# Side-chain changes in a minibinder against ThiS

The starting design was an 81-residue minibinder that laid two helices against its target, the thiamine biosynthesis protein ThiS from Mogibacterium.

Target sequence: MIRVNGREHEYIKDMTIEELIVALEYNPVRIAVEYMGRILPRSEYGRVVIADGDCIEIVCFMGGG

Starting design: SAAIRRGLQRQFRILKKFAGSVLENLASPNAGASIDHLEANVNLWAIEARRKSREDPALARTVERNIAELRRDVAELKRLQ

Predicted complex (target, then binder):
Amino acid sequence: MIRVNGREHEYIKDMTIEELIVALEYNPVRIAVEYMGRILPRSEYGRVVIADGDCIEIVCFMGGG
Amino acid sequence: SAAIRRGLQRQFRILKKFAGSVLENLASPNAGASIDHLEANVNLWAIEARRKSREDPALARTVERNIAELRRDVAELKRLQ
């Protein structure tokens, strides 16, 4: 299991942060990703492979109506 | 309300951490894109934070101070790159 925003999620071998963002239907330009306590640059989303037990925080910024 | 204040404080702290991460990685070839990404999120946050604090003058003053700080962070990052 992994943790996403404080909730348990299924661990999927070889899934990247980018694939998780897509699977959860986030807009990558409107979010900040904190991976294991550090802000992950968007350029790294496709490179970082999630390990079992990882903690991920995804914060979405909602602007204007 | 206390819930709105806590939520805005959490989001502000994340944006400060984001700015710090960009600063730590200014040598990266992706630094410019990271600055742009940070700036876009600061702009979105500013709109929402102002809206949520509109009827709470003390919170609105805090929000304006926080927006100004984040915009200074973005400007400094642009200067350094």

All structures and binding outcomes here came from evaluating computer-built interfaces, and none was measured.

On the binder's first helix, Arg10 and Lys17 formed salt bridges with target Glu57 and Glu34, respectively. Binder Ile14, Phe18 and Ser21 covered a patch made of target Ala32, Glu34, Ile39 and Val59. On the second helix, binder His37 and Asn41 hydrogen-bonded to the target backbone, while Asn30 rested against target Ser43. The helices converged on target Phe61, which met binder Gln11, Leu15, Asn41, Leu44 and Trp45.

Each trial made one change to the best design so far, called the parent. Changes always name binder positions.

## Trial 1: p.Leu44Tyr

The p.Leu44Tyr change was predicted to destabilize the complex severely. On the second helix, leucine had nestled against target Arg30, Phe61 and Gly63, whereas the tyrosine variant could not be placed reliably. A rigid ring with a polar tip may have fitted poorly between these loop residues.

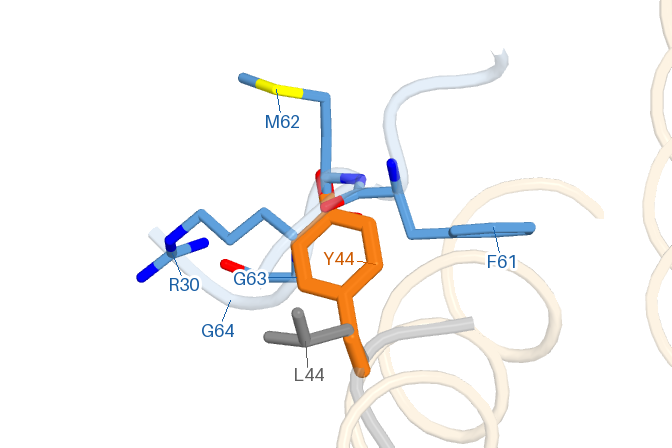
The p.Leu44Tyr variant laid onto the parent's pose, with the old side chain gray, the new one orange, and target Arg30, Phe61, Met62, Gly63 and Gly64 blue. Only one of the repeated predictions is pictured each time, with dashes for its possible hydrogen bonds; some don't hold up in repeat predictions, and the text doesn't count them.

## Trial 2: p.His37Tyr

The p.His37Tyr variant showed greatly reduced predicted binding. Histidine had hydrogen-bonded to the backbone of target Pro28 and Ile31 and touched Val29. No dependable arrangement emerged with tyrosine, whose more distant hydroxyl probably could not stand in for histidine's ring nitrogens.

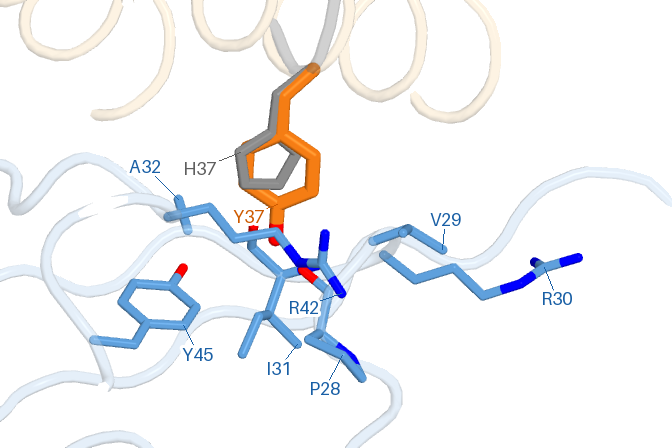
The p.His37Tyr variant laid onto the parent's pose, near target Pro28, Val29, Ile31 and Arg42.

## Trial 3: p.Ser21Ile

With p.Ser21Ile, predicted affinity fell sharply. Serine had lain against target Ile39, which might seem a natural partner for another isoleucine, yet the variant's position on the target was uncertain. Branching close to the backbone may have been awkward at this point on the first helix.

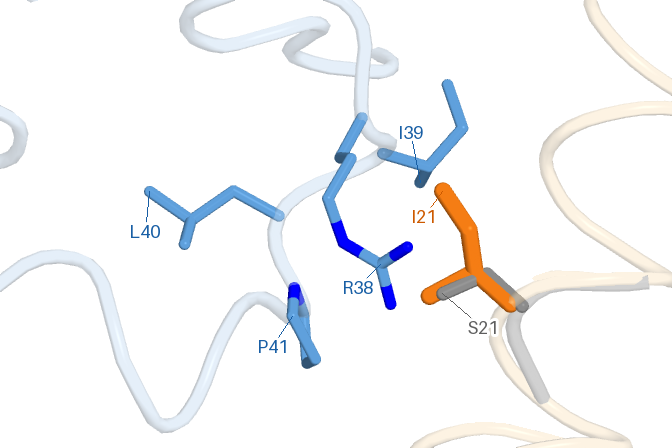
The p.Ser21Ile variant laid onto the parent's pose, beside target Arg38, Ile39, Leu40 and Pro41.

## Trial 4: p.Arg10Val

The p.Arg10Val change greatly decreased the binder's computed affinity. Arginine had paired with target Glu57, and valine has neither the charge nor the reach to do so. Losing that salt bridge was a plausible cause, although the variant gave no trustworthy structure to inspect.

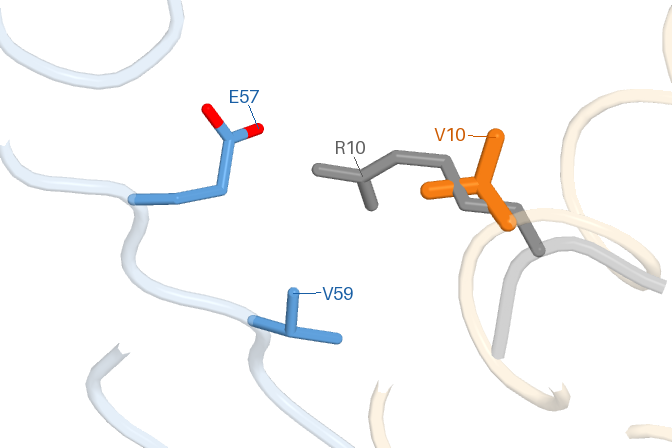
The p.Arg10Val change with target Glu57 and Val59.

## Trial 5: p.Ser21Trp

For p.Ser21Trp, the prediction was essentially no change in binding. Tryptophan kept the contact with target Ile39 and extended to Pro41, but the extra surface brought no clear benefit, so the parent stayed. Tolerance of so large a ring suggested that isoleucine's problem had been shape more than size.

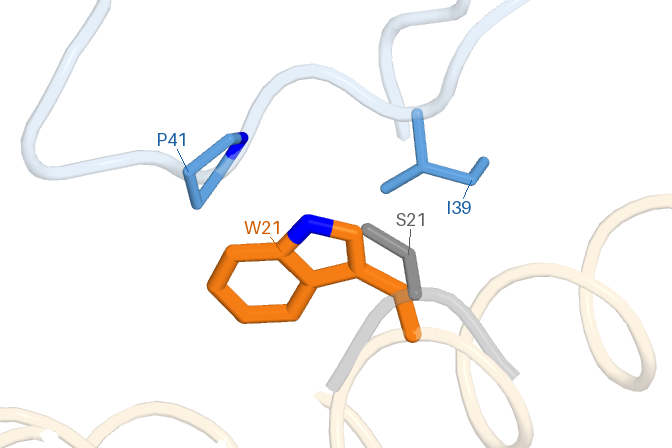
The p.Ser21Trp change beside target Ile39 and Pro41.

## Trial 6: p.Lys17Leu

Predicted binding by the p.Lys17Leu variant trailed that of the parent. Lysine had paired with target Glu34 while also leaning on Ile39. Leucine could offer hydrocarbon but no charge, which may explain the loss, though its own contacts could not be established.

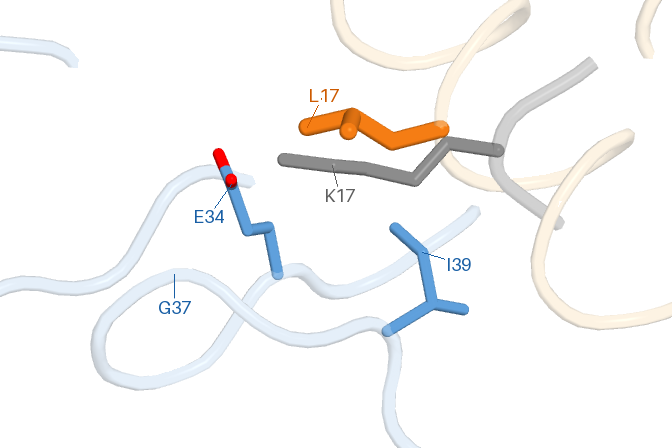
The p.Lys17Leu change with target Glu34, Gly37 and Ile39.

## Trial 7: p.Asn41Arg

The p.Asn41Arg change strongly destabilized the modelled complex. Asparagine had hydrogen-bonded to the backbone of target Ile31 and touched Phe61. The variant found no convincing placement, perhaps because a long, charged side chain was hard to accommodate in the middle of the interface.

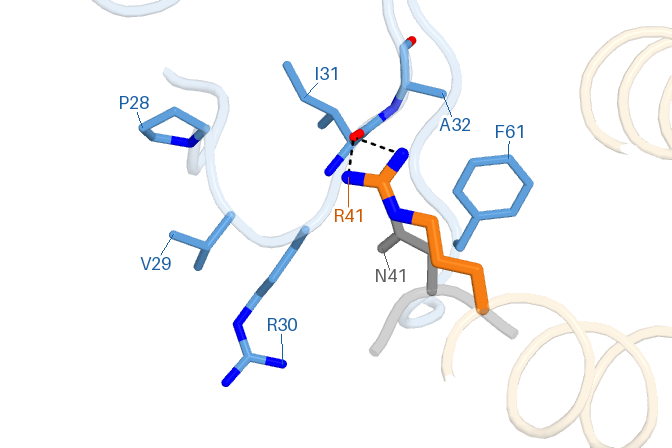
The p.Asn41Arg change among target Val29, Arg30, Ile31, Ala32 and Phe61.

## Trial 8: p.Glu48Leu

The p.Glu48Leu variant showed much weaker predicted binding. This second-helix glutamate had only grazed target Met62, and the leucine variant could not be positioned with confidence. So faint a contact did not explain the size of the loss.

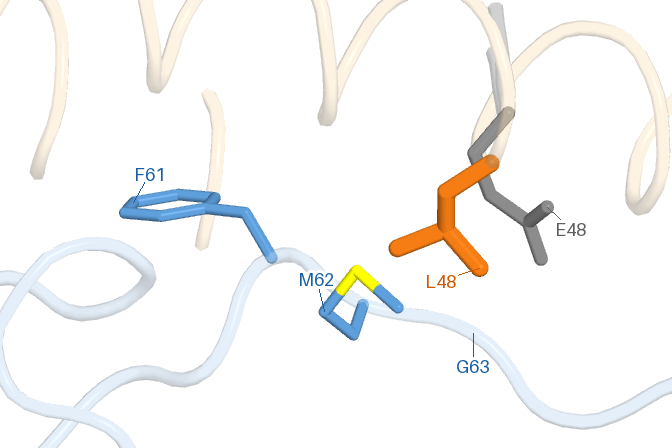
The p.Glu48Leu change near target Phe61, Met62 and Gly63.

## Trial 9: p.Phe18Tyr

For p.Phe18Tyr, expected affinity fell relative to the parent. Phenylalanine had covered target Ala32 and Ile39, both nonpolar. Tyrosine's added hydroxyl may have lacked a hydrogen-bond partner there, although the variant's binding geometry remained unsettled.

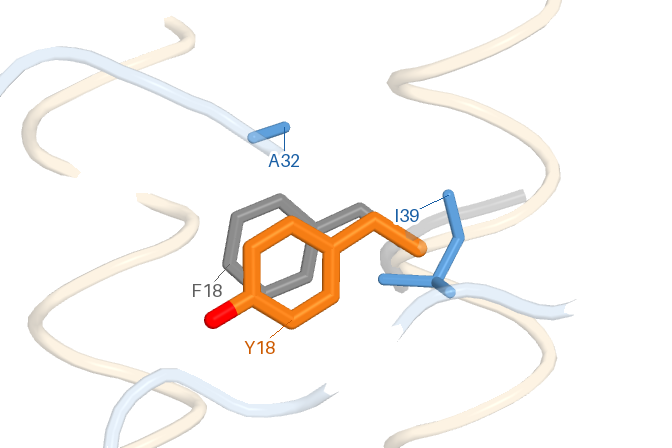
The p.Phe18Tyr change with target Ala32 and Ile39.

## Trial 10: p.Asn30Asp

The p.Asn30Asp change greatly increased the binder's predicted affinity. Asparagine had simply rested against target Ser43, while aspartate kept that contact and added a hydrogen bond. A carboxylate is a strong acceptor, so the gain probably came from better polar pairing with almost no change in shape. This variant became the parent.

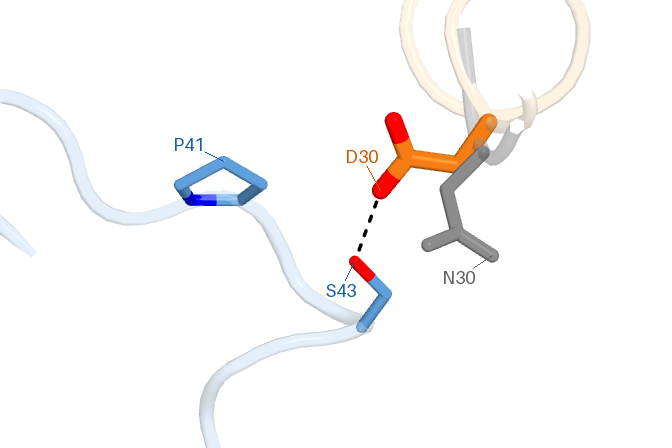
The p.Asn30Asp change beside target Pro41 and Ser43.

## Trial 11: p.Lys17Arg

For p.Lys17Arg, the computed result was a large decrease in binding. In the new parent, lysine bridged to target Glu34, touched Ile39 and also hydrogen-bonded to the Gly37 backbone. Arginine preserved the charge but yielded no reliable complex. Together with the leucine result, this suggested that the site favored lysine's compact charged tip.

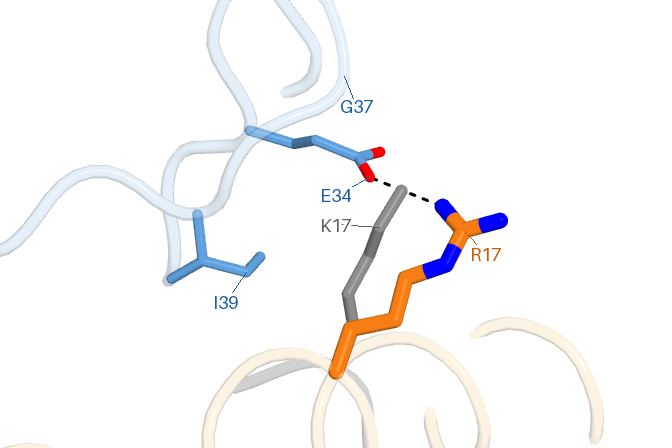
The p.Lys17Arg change with target Glu34, Gly37 and Ile39.

## Trial 12: p.Ser21Ala

Modelled binding by the p.Ser21Ala variant fell short of the parent's. Serine only brushed target Ile39 in this parent, and alanine settled against it more fully. The contacts therefore did not account for the decline.

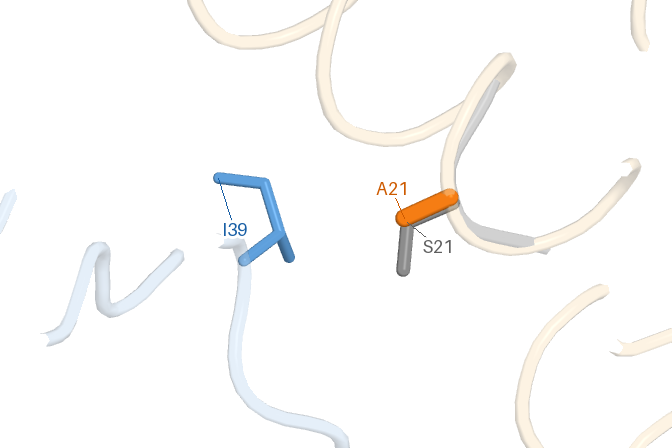
The p.Ser21Ala change next to target Ile39.

## Trial 13: p.Gln11Met

The p.Gln11Met change was predicted to make the complex far less stable. Methionine retained glutamine's contact with target Phe61 and also reached Val59, but binder Asp30 lost its close fit against target Ser43. A local gain on the first helix may have come at the cost of how the second was seated.

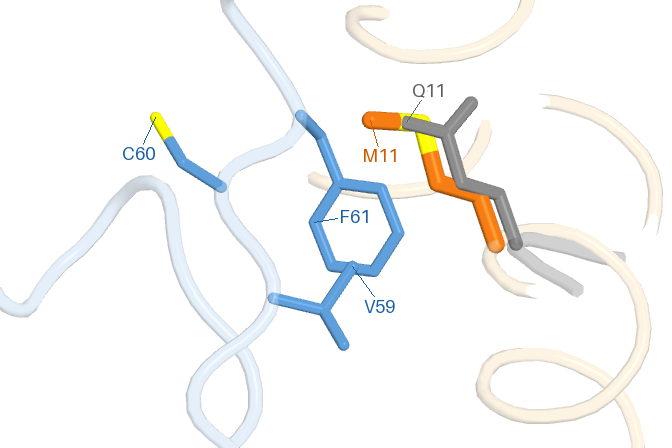
The p.Gln11Met change with target Val59, Cys60 and Phe61.

## Trial 14: p.Leu44Met

The p.Leu44Met variant showed reduced predicted binding. Methionine met target Arg30, Phe61 and Met62, just as leucine did in this parent. Elsewhere, packing was lost between binder Asp30 and target Ser43, and between binder Asn41 and target Arg30. Since tyrosine had also lost ground, leucine's particular shape seemed to help position the helix.

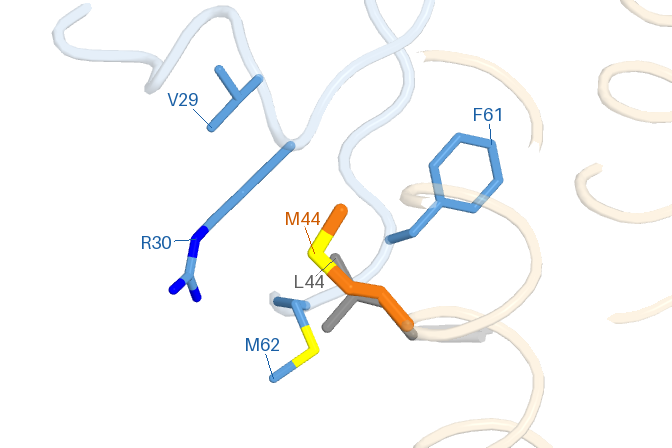
The p.Leu44Met change among target Val29, Arg30, Phe61 and Met62.

## Trial 15: p.Arg13Leu

With p.Arg13Leu, computed affinity dropped. Neither side chain made a lasting contact with the target from this first-helix position, so direct interactions offered no explanation. Longer-range attraction between arginine and acidic target residues such as Glu34 was one possibility.

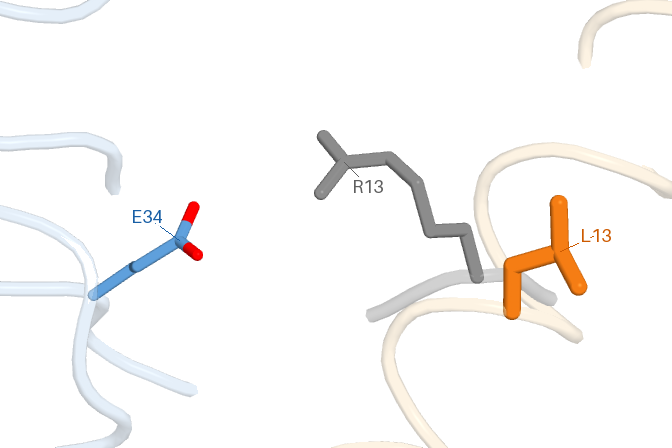
The p.Arg13Leu change with target Glu34.

## Trial 16: p.Ser21Asn

The p.Ser21Asn change sharply lowered the binder's expected affinity. Asparagine lay against target Ile39, which serine had only skimmed, while binder Gln11 shifted from target Phe61 to Val59. That rearrangement may have mattered more than the added local contact.

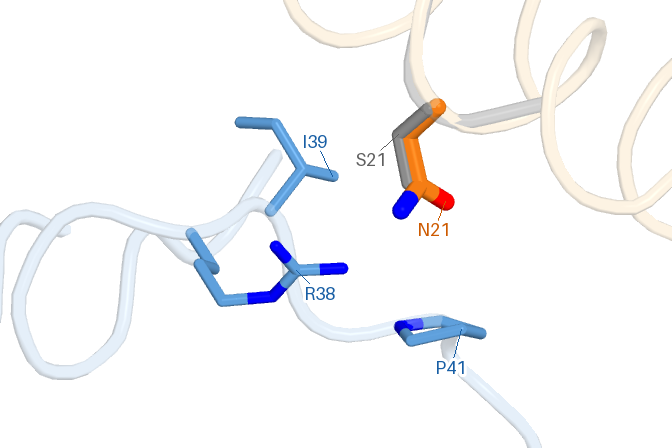
The p.Ser21Asn change beside target Arg38, Ile39 and Pro41.

## Trial 17: p.Ala40Phe

For p.Ala40Phe, the prediction was an increase in binding. Alanine had made no consistent contact from the second helix, whereas phenylalanine reached target Val29, and covering that nonpolar side chain probably supplied the gain. Next door, binder Asn41 moved its hydrogen bond from the backbone of target Ile31 to that of Val29. The change was carried forward alongside p.Asn30Asp.

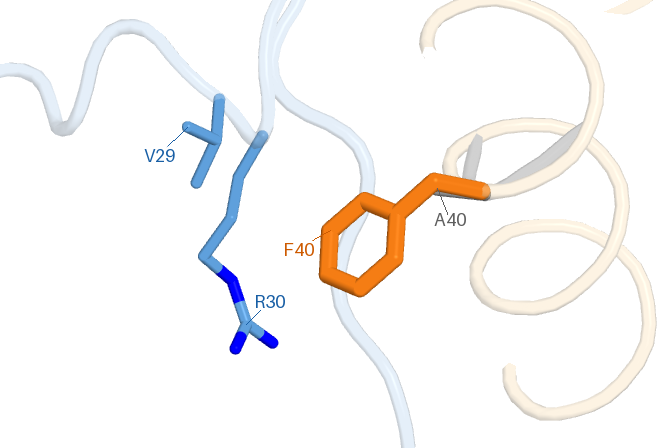
The p.Ala40Phe change with target Val29 and Arg30.

## Trial 18: p.Asn41Leu

Predicted binding by the p.Asn41Leu variant far surpassed that of the parent. Leucine gave up the hydrogen bond to target Val29, kept the contacts with Arg30 and Phe61, and added Ile31 and Ala32. Elsewhere, binder Gln11 and Glu48 gained hydrogen bonds to the backbone of target Cys60 and Met62, respectively, and binder Ser21 closed against target Ile39.

Burying an amide costs it its interactions with water, which a hydrogen bond does not always repay. Leucine probably avoided that cost and let both helices sit more snugly. This variant became the parent.

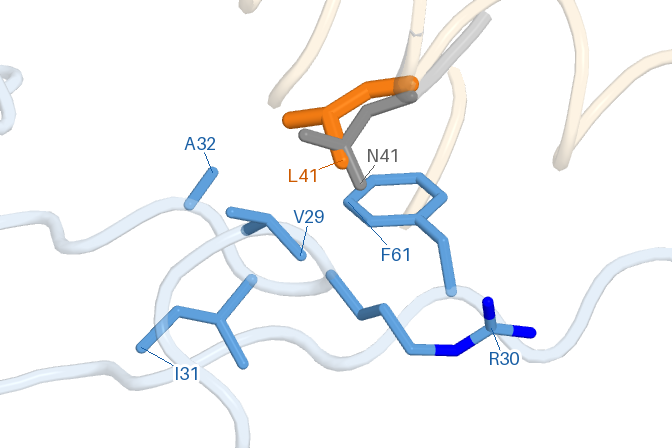
The p.Asn41Leu change among target Val29, Arg30, Ile31, Ala32 and Phe61.

## Trial 19: p.Leu41Phe

The p.Leu41Phe change greatly destabilized the predicted complex. Phenylalanine touched the same target residues as leucine, but binder Gln11 and His37 lost their hydrogen bonds to the backbone of target Cys60 and Val29, respectively. Binder Asp30 also lost its packing against target Ser43. The larger ring may have wedged the partners apart, and leucine was retained.

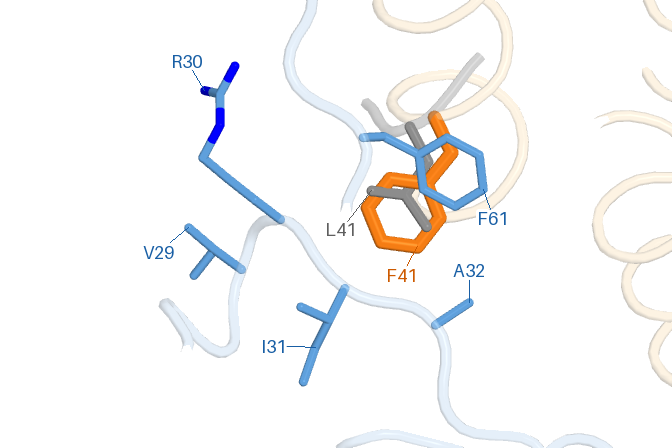
The p.Leu41Phe change among target Val29, Arg30, Ile31, Ala32 and Phe61.

## The final design

The best design came from trial 18 and combined p.Asn30Asp, p.Ala40Phe and p.Asn41Leu, all on the second helix. It was predicted to bind far better than the starting design, and its interface was modelled with confidence.

Final sequence: SAAIRRGLQRQFRILKKFAGSVLENLASPDAGASIDHLEFLVNLWAIEARRKSREDPALARTVERNIAELRRDVAELKRLQ

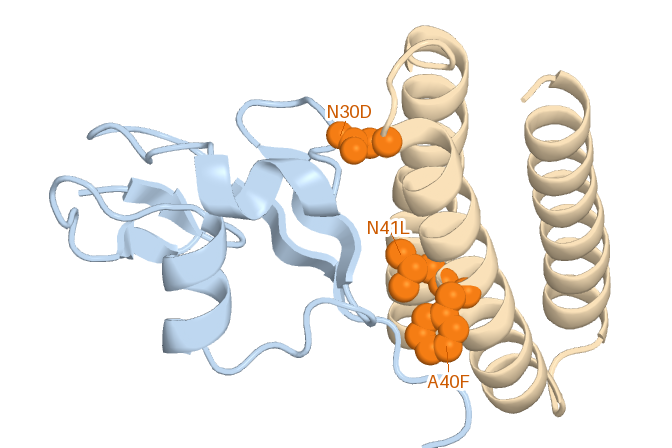
The whole final complex, with the target pale blue, the binder pale orange, and the side chains that differ from the start as orange spheres.

## What the predictions favored

The predictions favored a closely fitted nonpolar center facing target Val29 to Ala32 and Phe61. Binder position 40 benefited from phenylalanine, while positions 41 and 44 did best with leucine. Binder Phe18 suited target Ala32 and Ile39 better than tyrosine did. Binder Ile14, Leu15, Trp45 and Ile47 also lined the interface, but their preferences went untested.

Around that center, the models favored specific polar partners. Binder Arg10 and Lys17 supplied positive charges for target Glu57 and Glu34, and binder Asp30 supplied an acceptor for target Ser43. Binder Gln11, His37 and Glu48 hydrogen-bonded to the target backbone, and each outperformed the replacement tried. At binder position 21 nothing bettered serine, and only tryptophan roughly matched it.

The predictions argued against removing the salt bridges, treating arginine as interchangeable with lysine at binder position 17, and putting longer or bulkier side chains at positions 41 and 44. They also discouraged swapping seemingly idle charged residues, such as binder Arg13, for leucine. Extra contact alone was often not enough, and new packing was best judged by what happened across the rest of the interface.